Researcher: The target is an HTH marR-type domain-containing protein: MNTHEIFHTINQLSRYLTNRINEELKPLGIYSSQWTVIYVLKTKGSLTQKEICQYLAIEAPPMTRTIQRLLTQGYVKQIQGKDKREKYIQLTEVALEKYPTWEAATLQVNDSLLSAIPSHSHEELSQQLKGWYKQLS

The starting nanobody is: EVQLVESGGGLVQPGGSLTLSCAASGFTFSDYVLAWYRQAPGKKRELVAFIDRGGRTYYMDSVKGRFTISRDNAKNSVYLQMNSLRAEDTAVYYCAAISAGTPGISWGQGTLVTVSS

Structure prediction before any mutation:
Amino acid sequence: MNTHEIFHTINQLSRYLTNRINEELKPLGIYSSQWTVIYVLKTKGSLTQKEICQYLAIEAPPMTRTIQRLLTQGYVKQIQGKDKREKYIQLTEVALEKYPTWEAATLQVNDSLLSAIPSHSHEELSQQLKGWYKQLS
Amino acid sequence: EVQLVESGGGLVQPGGSLTLSCAASGFTFSDYVLAWYRQAPGKKRELVAFIDRGGRTYYMDSVKGRFTISRDNAKNSVYLQMNSLRAEDTAVYYCAAISAGTPGISWGQGTLVTVSS
């Protein structure tokens, strides 16, 4: 196997996961990109756009579009930080009520895709991917 | 304008069965994800099950294998079949409708299920 195949396969898996998540989330009113932001806000609490970009390794222009869509839908709100120039982004009550449906849908996709890999290998795979990313970032 | 009316609640013994029904009007039923939530006294409302537009079903862990959600788009109705009922299933059960086009959840009035000897 040549190194082009490794990285083409990584890209194919990434697109496949994104498409599958989008299919499950579409009837629930959000895209995969929005879910990623919602998940981070739920688990980390309120964050600035810059902090979200840093955590997710996503560039500012697509993050701005995602946050604007979430604002328009009423799933996030902006709150003032200690520094008046800083705006923190926080999940709304409506988003928190819907969150279990979004999470259940995405977990089902994760379980379906991981079923192609023996369950005893899942933790080792996770550790290898995390270690690889940590060395590159 | 979305209207959801639950029925079928009542008193049942542990180990018993009950079917909840929810009749919907005021919207295009087939475009919605339908859900059942429940709220026990002093607790937060929690998701029990939902069924998407394509008929795929999702359940909280504590009800898997005991509860079955289904929908009938011709009758604009969603159902929750509850088997092997336990005291901890005692709650007010709410029908809910979720669409991609609206940010909020549309709620029914609730129906009380009591599991007791």
């Amino acid at each position: 196997m040549n190194t082009h195949e490794i990285f083409h396969t990584i890209n194919q898996l990434s697109r496949y996961l994104t498409n599958r998540i989008n299919e499950e989330l579409k009837p629930l009113g959000i895209y995969s990109s929005q879910w990623t932001v919602i998940y981070v806000l739920k688990t980390k609490g309120s964050l600035t756009q810059k902090e979200i970009c840093q955590y997710l390794a996503i560039e500012a222009p697509p993050m701005t579009r995602t946050i604007q869509r979430l604002l328009t839908q009423g799933y996030v709100k902006q709150i003032q930080g200690k520094d008046k120039r800083e705006k923190y982004i926080q999940l709304t009550e409506v988003a928190l009520e819907k969150y279990p449906t979004w999470e259940a849908a995405t977990l089902q996709v994760n379980d379906s895709l991981l079923s192609a890999i023996p369950s005893h290998s899942h933790e080792e795979l996770s550790q290898q991917l995390k270690g690889w990313y940590k060395q590159l970032s | 304008e979305v209207q959801l009316v639950e029925s079928g609640g009542g008193l049942v013994q542990p180990g018993g069965s009950l079917t909840l029904s929810c009749a919907a009007s005021g919207f295009t039923f087939s475009d919605y994800v339908l859900a059942w939530y429940r709220q026990a006294p002093g607790k937060k409302r929690e998701l029990v099950a939902f069924i998407d537009r394509g008929g795929r079903t999702y359940y909280m862990d504590s009800v898997k294998g005991r509860f079955t959600i289904s929908r009938d788009n011709a009758k604009n109705s969603v159902y929750l079949q509850m088997n092997s009922l336990r005291a901890e299933d005692t709650a007010v059960y709410y029908c809910a409708a979720i669409s991609a086009g609206t940010p909020g959840i549309s709620w029914g009035q609730g129906t009380l299920v009591t599991v007791s000897s």

Modeller: All structures and outcomes here are computed predictions, not experimental measurements.

Researcher: Numbering each chain sequentially, what happens with Leu34 to Met and Ile105 to Val in the binder?

Modeller: Predicted binding is about the same, so the starting design remains our template. Neither residue at CDR1 position 34 steadily contacts the target. In CDR3, Ile105 rests against target Glu97 and Lys98. The shorter Val keeps only Glu97, while binder Ser99 gains a backbone hydrogen bond to Lys98, perhaps compensating.

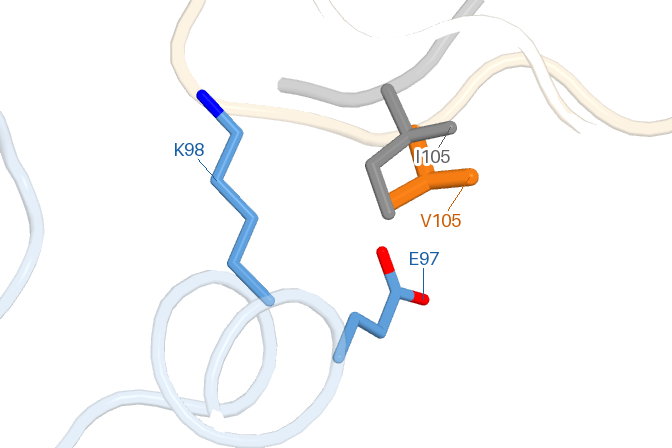
Ile105 to Val is shown with the old side chain gray, the new one orange, and target Glu97 and Lys98 blue. Only one of the repeated predictions is pictured each time, with dashes for its possible hydrogen bonds; the text counts only contacts that most of the models share.

Researcher: What about Thr57 to Leu with Ala100 to Leu?

Modeller: That variant underperforms in silico. Thr57 in CDR2 grazes target Gln108, and Ala100 in CDR3 skims target Lys26 through Gly29. Bulkier leucines may crowd these spots, but the variant cannot be placed reliably enough to tell.

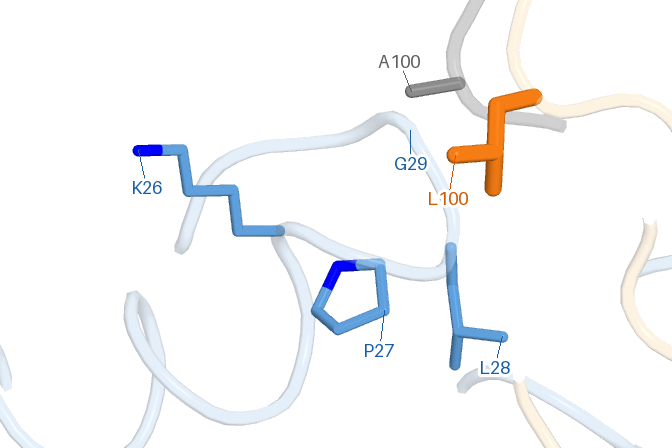
Ala100 to Leu appears beside target Lys26, Pro27, Leu28 and Gly29.

Researcher: And Ile98 to Tyr with Thr102 to Ser, both in CDR3?

Modeller: This pair comes out ahead in the prediction and enters the template. Ile98 only brushes the target, whereas Tyr lies against target Lys98 and hydrogen-bonds to Thr101. Ser102 preserves the backbone hydrogen bond to Lys98, though binder Pro103 loses its own. Binder Phe50 also gains target Leu28, and binder Asp52 no longer sits near the like charge of target Glu24. Tyrosine's reach and polarity plausibly help, but neither substitution is tested alone.

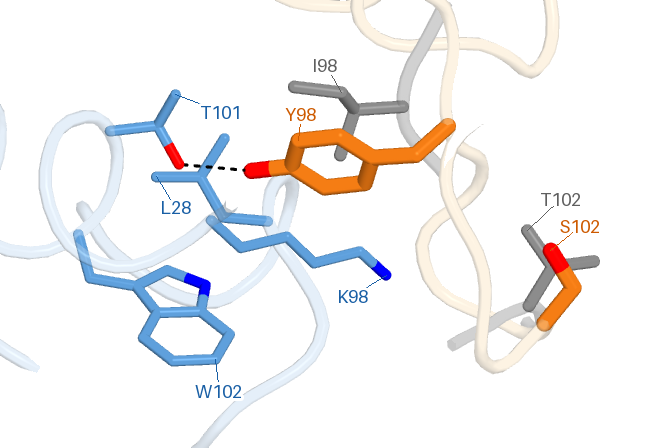
Ile98 to Tyr and Thr102 to Ser are drawn with target Leu28, Lys98, Thr101 and Trp102.

Researcher: How do Phe50 to Asn and Pro103 to His fare?

Modeller: Predicted binding is far weaker. Phe50 in CDR2 covers target Leu28, Thr101 and Ala104, while Pro103 in CDR3 makes only glancing contact. The variant has no dependable pose, but a small polar Asn would presumably cover that largely nonpolar patch poorly.

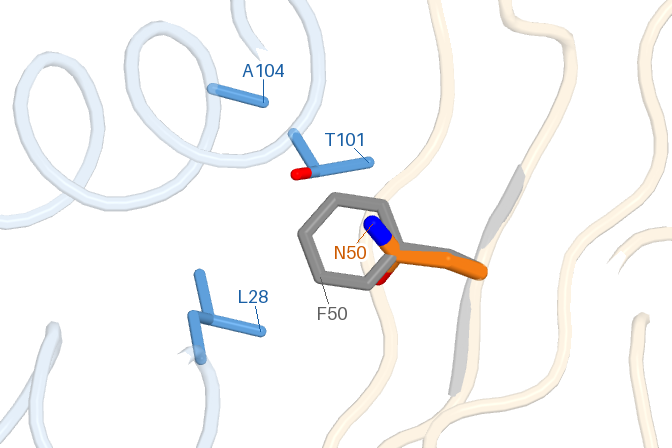
Phe50 to Asn is overlaid on the template's pose, with target Leu28, Thr101 and Ala104.

Researcher: What about Phe50 to Leu with Ser99 to Asn?

Modeller: The combination is computed to be unfavorable. Leu50 retains target Thr101 but loses Leu28 and Ala104, while CDR3 position 99 just grazes target Lys98 either way. This suggests that position 50 needs the ring's size and shape as well as hydrophobicity.

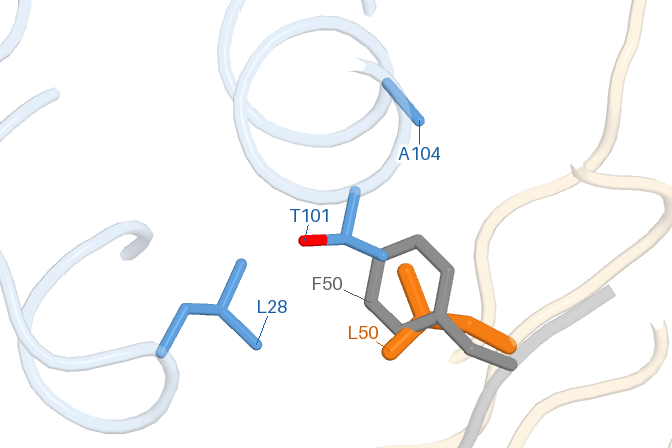
Phe50 to Leu is shown against target Leu28, Thr101 and Ala104.

Researcher: And Tyr58 to Met with Pro103 to Gly?

Modeller: It comes out far behind in the prediction. Tyr58 in CDR2 hydrogen-bonds to target Glu24 and leans on Ala105 and Gln108. Met lacks the ring and hydroxyl, and Gly may loosen CDR3, though without a trustworthy pose both explanations are inferences.

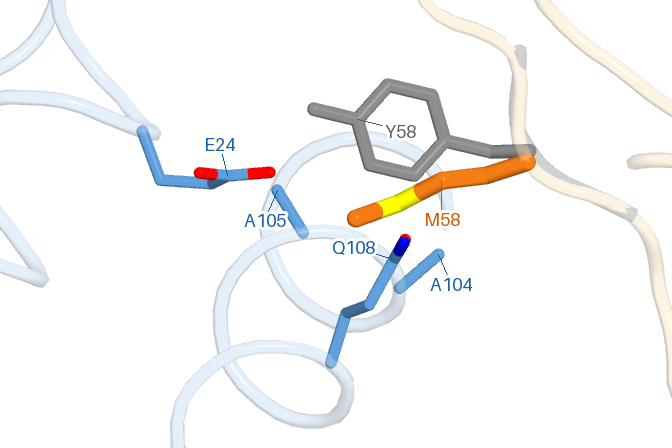
Tyr58 to Met is superimposed on the template's pose, near target Glu24, Ala104, Ala105 and Gln108.

Researcher: What do Phe50 to Tyr and Ile105 to Gly do?

Modeller: They underperform severely in silico, leaving the binding pose uncertain. Tyr adds a hydroxyl to the ring that meets target Leu28, and Gly removes the side chain lying along target Glu97 and Lys98. Either could be costly.

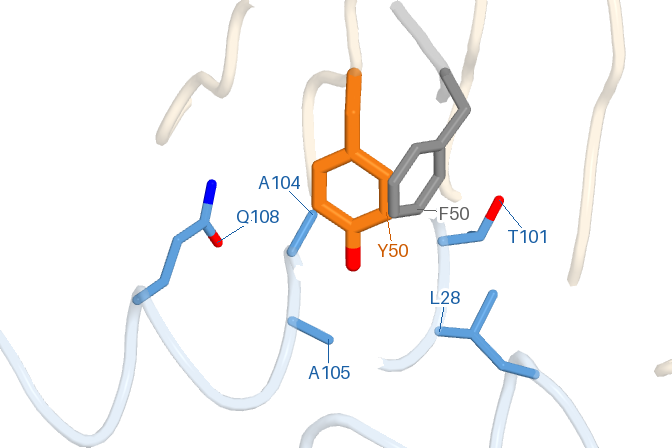
Phe50 to Tyr appears with target Leu28, Thr101, Ala104, Ala105 and Gln108.

Researcher: How about Val33 to Ala, Asp52 to Leu and Tyr58 to His?

Modeller: Together they are computed to be strongly unfavorable. In the template, Val33 in CDR1 touches target Leu28, Asp52 in CDR2 touches Pro27, and Tyr58 bonds to Glu24. The smaller Ala and His may fall short of their partners, but no reliable pose emerges to show it.

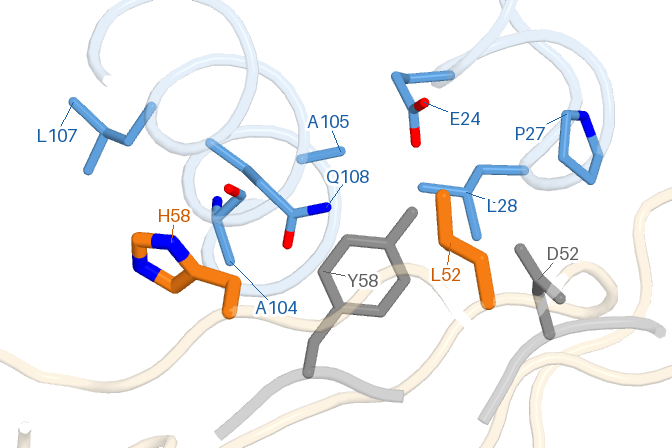
Tyr58 to His and Asp52 to Leu are shown among target residues including Glu24, Pro27, Ala105 and Gln108.

Researcher: And Phe50 to Tyr, Asp52 to Ser and Gly104 to Glu?

Modeller: Predicted binding is weaker. Tyr50 hydrogen-bonds to target Glu24 but leaves Leu28, and binder Tyr58 loses its Glu24 bond, so the tyrosines may compete. Ser52 gives up target Pro27, and Glu104 in CDR3, like Gly, hardly reaches the target. Binder Arg56 also ends up near target Arg20, a possible repulsion.

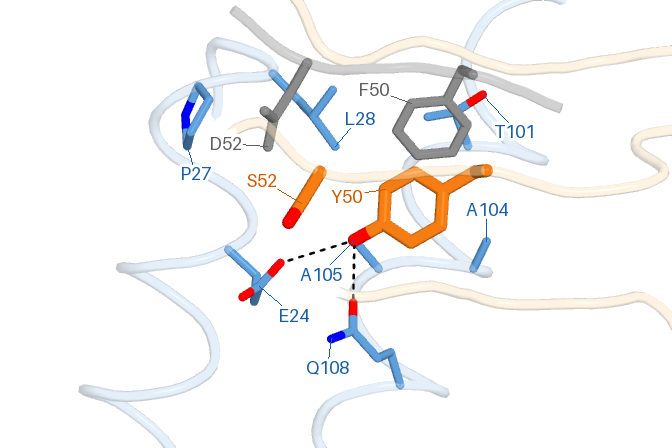
Phe50 to Tyr and Asp52 to Ser are drawn with target residues including Glu24, Pro27, Leu28 and Thr101.

Researcher: What happens with Leu34 to Met and Asp52 to Thr?

Modeller: This variant outperforms the template in silico and replaces it. The contacts don't explain why: Thr52 meets target Pro27 as Asp does, and position 34 still has no steady partner. Since Met34 also appears in the earlier neutral variant, Thr52 is the likelier contributor, perhaps by removing negative charge from the neighborhood of target Glu24 while keeping Pro27 covered.

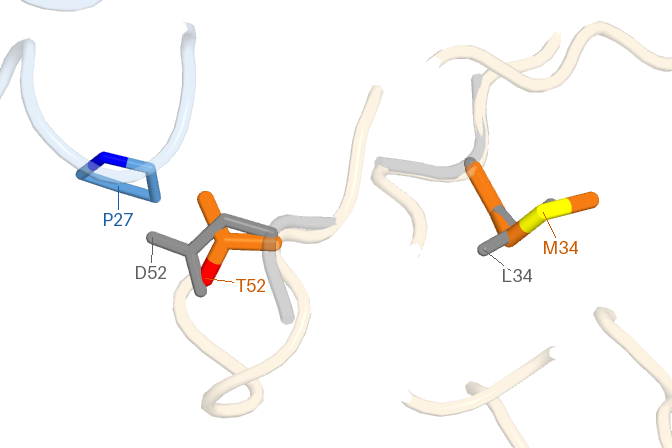
Asp52 to Thr and Leu34 to Met are shown with target Pro27.

Researcher: What about Tyr58 to Phe, Ala100 to Arg and Ser102 to Phe?

Modeller: The prediction puts them far behind, with no settled pose. Phe58 lacks the hydroxyl that bonds to target Glu24. The other substitutions add bulk where Ala100 skims the target around Leu28 and Ser102 makes a backbone bond to Lys98, so crowding may contribute too.

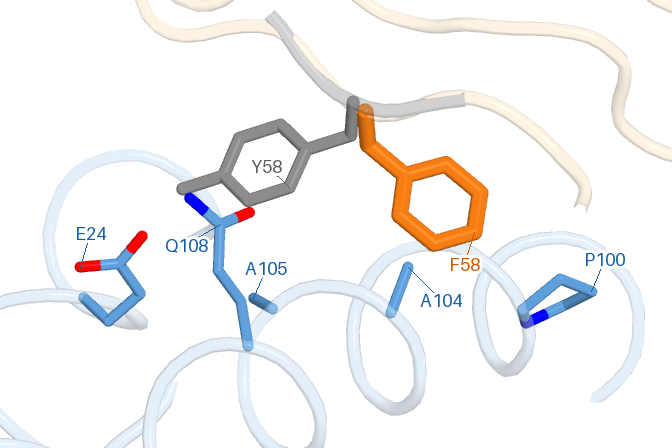
Tyr58 to Phe is laid onto the template's pose beside target Glu24, Pro100, Ala104, Ala105 and Gln108.

Researcher: And Phe50 to Tyr with Ala100 to Met?

Modeller: Binding is predicted to be much weaker. Both original residues lie by target Leu28, but the new contacts cannot be assigned with confidence. Each Tyr50 variant so far trails, suggesting that the hydroxyl is unwelcome, although it always comes with other substitutions.

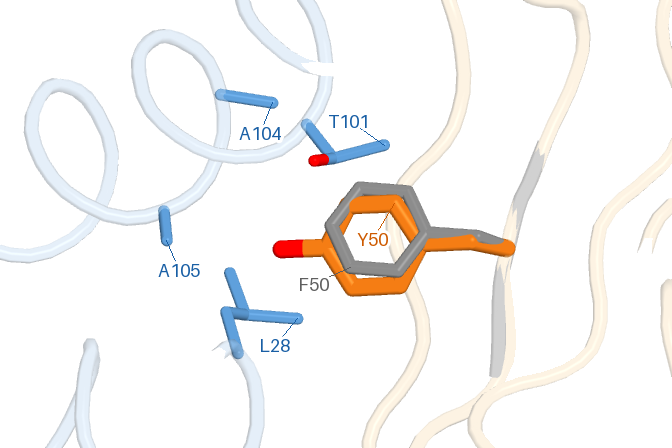
Phe50 to Tyr is overlaid on the template's pose, with target Leu28, Thr101, Ala104 and Ala105.

Researcher: How do Arg56 to Lys, Tyr98 to Phe and Ile105 to Val compare?

Modeller: They come out about level in the prediction, so the template stays. Lys56 in CDR2 preserves the salt bridge to target Glu24. Phe98 loses target Leu28 and the hydrogen bond to Thr101, and Val105 loses Glu97. New contacts from binder Pro103 and Trp107 to target Val94 and Glu97, respectively, may offset those losses.

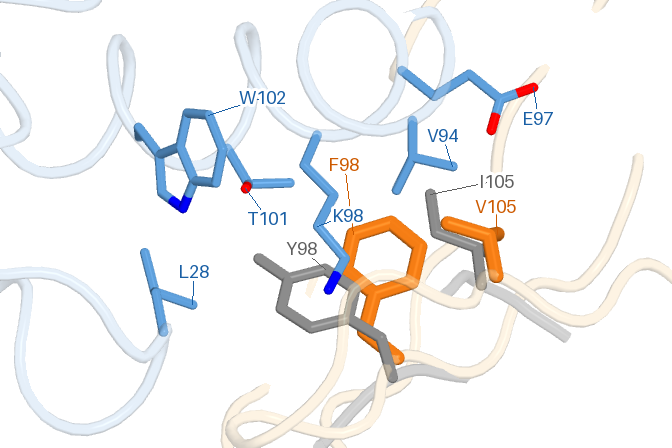
Tyr98 to Phe and Ile105 to Val appear with target Leu28, Val94, Glu97, Lys98, Thr101 and Trp102.

Researcher: What about Arg53 to Gln, Tyr98 to Asp and Ser99 to Glu?

Modeller: Predicted binding is stronger, and all three join the template. Arg53 in CDR2 has no steady partner, whereas Gln rests on target Pro27 and hydrogen-bonds to its backbone. Asp98 trades tyrosine's contacts with target Leu28 and Thr101 for a salt bridge to Lys98, which Glu99, like Ser, only brushes. Binder Ala100 also settles onto Leu28, and Ser102 gains a backbone bond to target Tyr75. Charge pairing and the added hydrogen bonds probably help, but their shares cannot be separated.

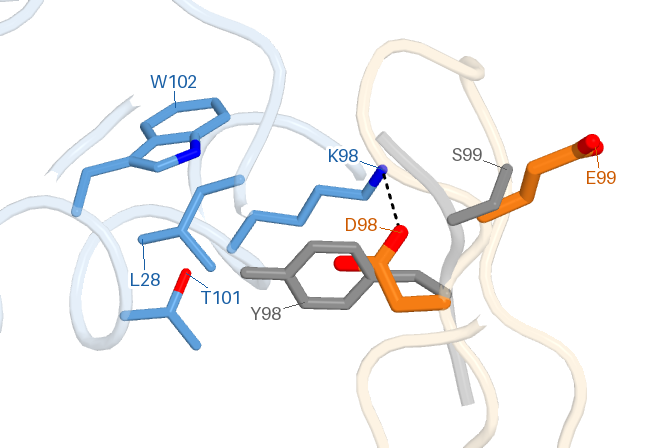
Tyr98 to Asp and Ser99 to Glu are shown with target Leu28, Lys98, Thr101 and Trp102.

Researcher: And Arg56 to Tyr with Tyr58 to Phe?

Modeller: That pair is computed to be highly unfavorable. Tyr56 hydrogen-bonds to target Gln108, and Phe58 lies against Ala104, Ala105 and Gln108, but the salt bridge and hydrogen bond to Glu24 are gone. Leaving that carboxylate without its partners is the likely cost.

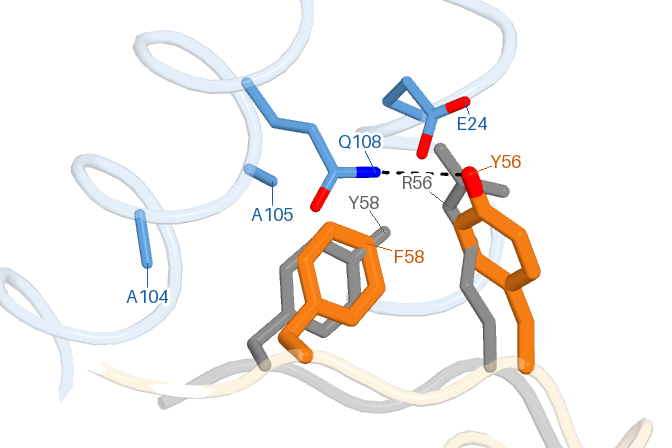
Tyr58 to Phe and Arg56 to Tyr are drawn beside target Glu24, Ala104, Ala105 and Gln108.

Researcher: What do Thr57 to Arg and Ala100 to His do?

Modeller: They underperform in silico. Arg57 loses threonine's faint touch on target Gln108, while His100 extends alanine's Leu28 contact to target Pro27 and Gly29. These contacts don't explain the decline, though every variant enlarging position 100 falls behind.

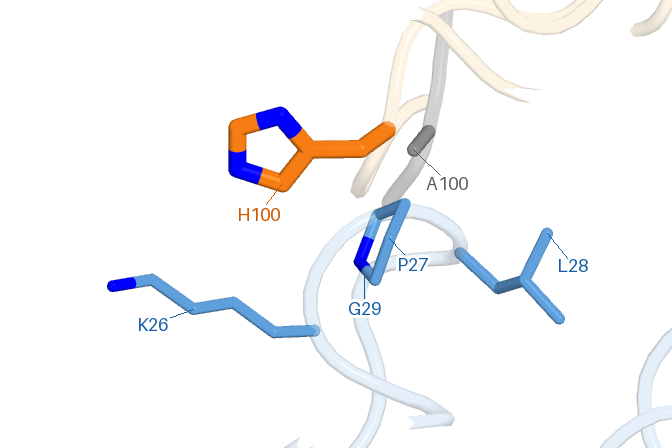
Ala100 to His appears with target Lys26, Pro27, Leu28 and Gly29.

Researcher: How about Phe50 to Val with Tyr58 to Trp?

Modeller: It comes out far behind in the prediction. Trp58 hydrogen-bonds to target Glu24 and Gln108 and reaches Leu28 and Ala104, which Val50 abandons. In the binder's framework, Leu47 loses target Thr101, and Tyr37 switches its hydrogen bond from the Glu97 backbone to Thr101. A larger ring at 58 apparently cannot replace the missing one at 50.

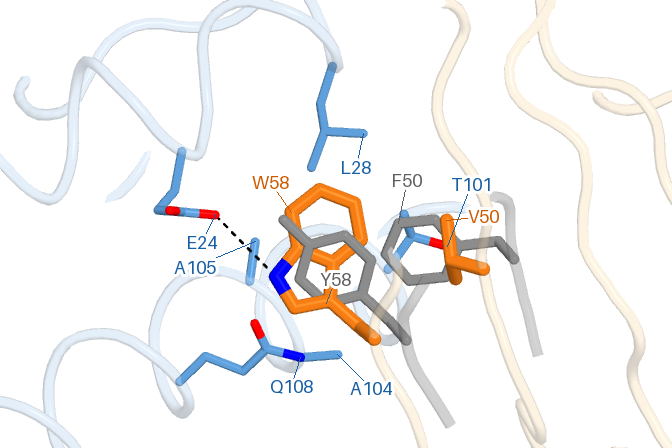
Tyr58 to Trp and Phe50 to Val are shown with target Glu24, Leu28, Thr101, Ala104, Ala105 and Gln108.

Researcher: Which design ranks highest overall?

Modeller: The template carrying Leu34 to Met, Asp52 to Thr, Arg53 to Gln, Ile98 to Asp, Ser99 to Glu and Thr102 to Ser. Its predicted binding is far stronger than the starting design's, and its interface is modelled with confidence.

Its sequence is: EVQLVESGGGLVQPGGSLTLSCAASGFTFSDYVMAWYRQAPGKKRELVAFITQGGRTYYMDSVKGRFTISRDNAKNSVYLQMNSLRAEDTAVYYCAADEAGSPGISWGQGTLVTVSS

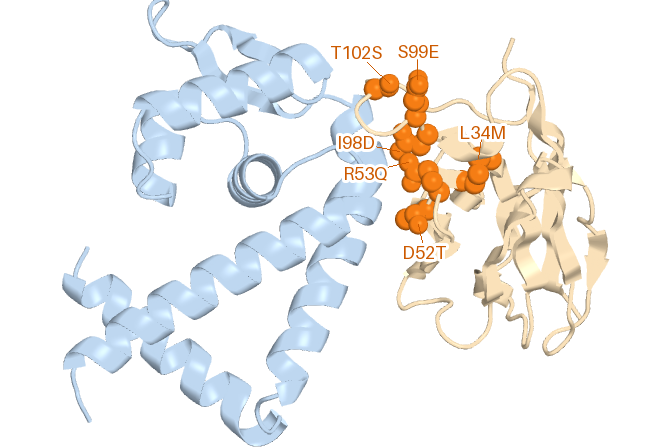
The whole complex shows the target in pale blue and the binder in pale orange, with side chains that differ from the start as orange spheres.

Researcher: So what does this target want from a binder?

Modeller: The predictions favor Phe at binder position 50, covering target Leu28, Thr101 and Ala104, with Val33 and framework Tyr37 and Leu47 in support. Target Glu24 is best served by Tyr58 and a positive side chain at 56, either Arg or Lys. Target Pro27 suits the uncharged polar Thr52 and Gln53. Around target Lys98, they favor an acidic residue at binder position 98, a backbone hydrogen bond from Ser102, and Ile or Val at 105.

Because the substitutions come in groups, each preference is an inference. Within that limit, the predictions argue against shrinking Phe50 or giving it a hydroxyl, replacing Tyr58, enlarging Ala100, or leaving target Glu24 unpaired.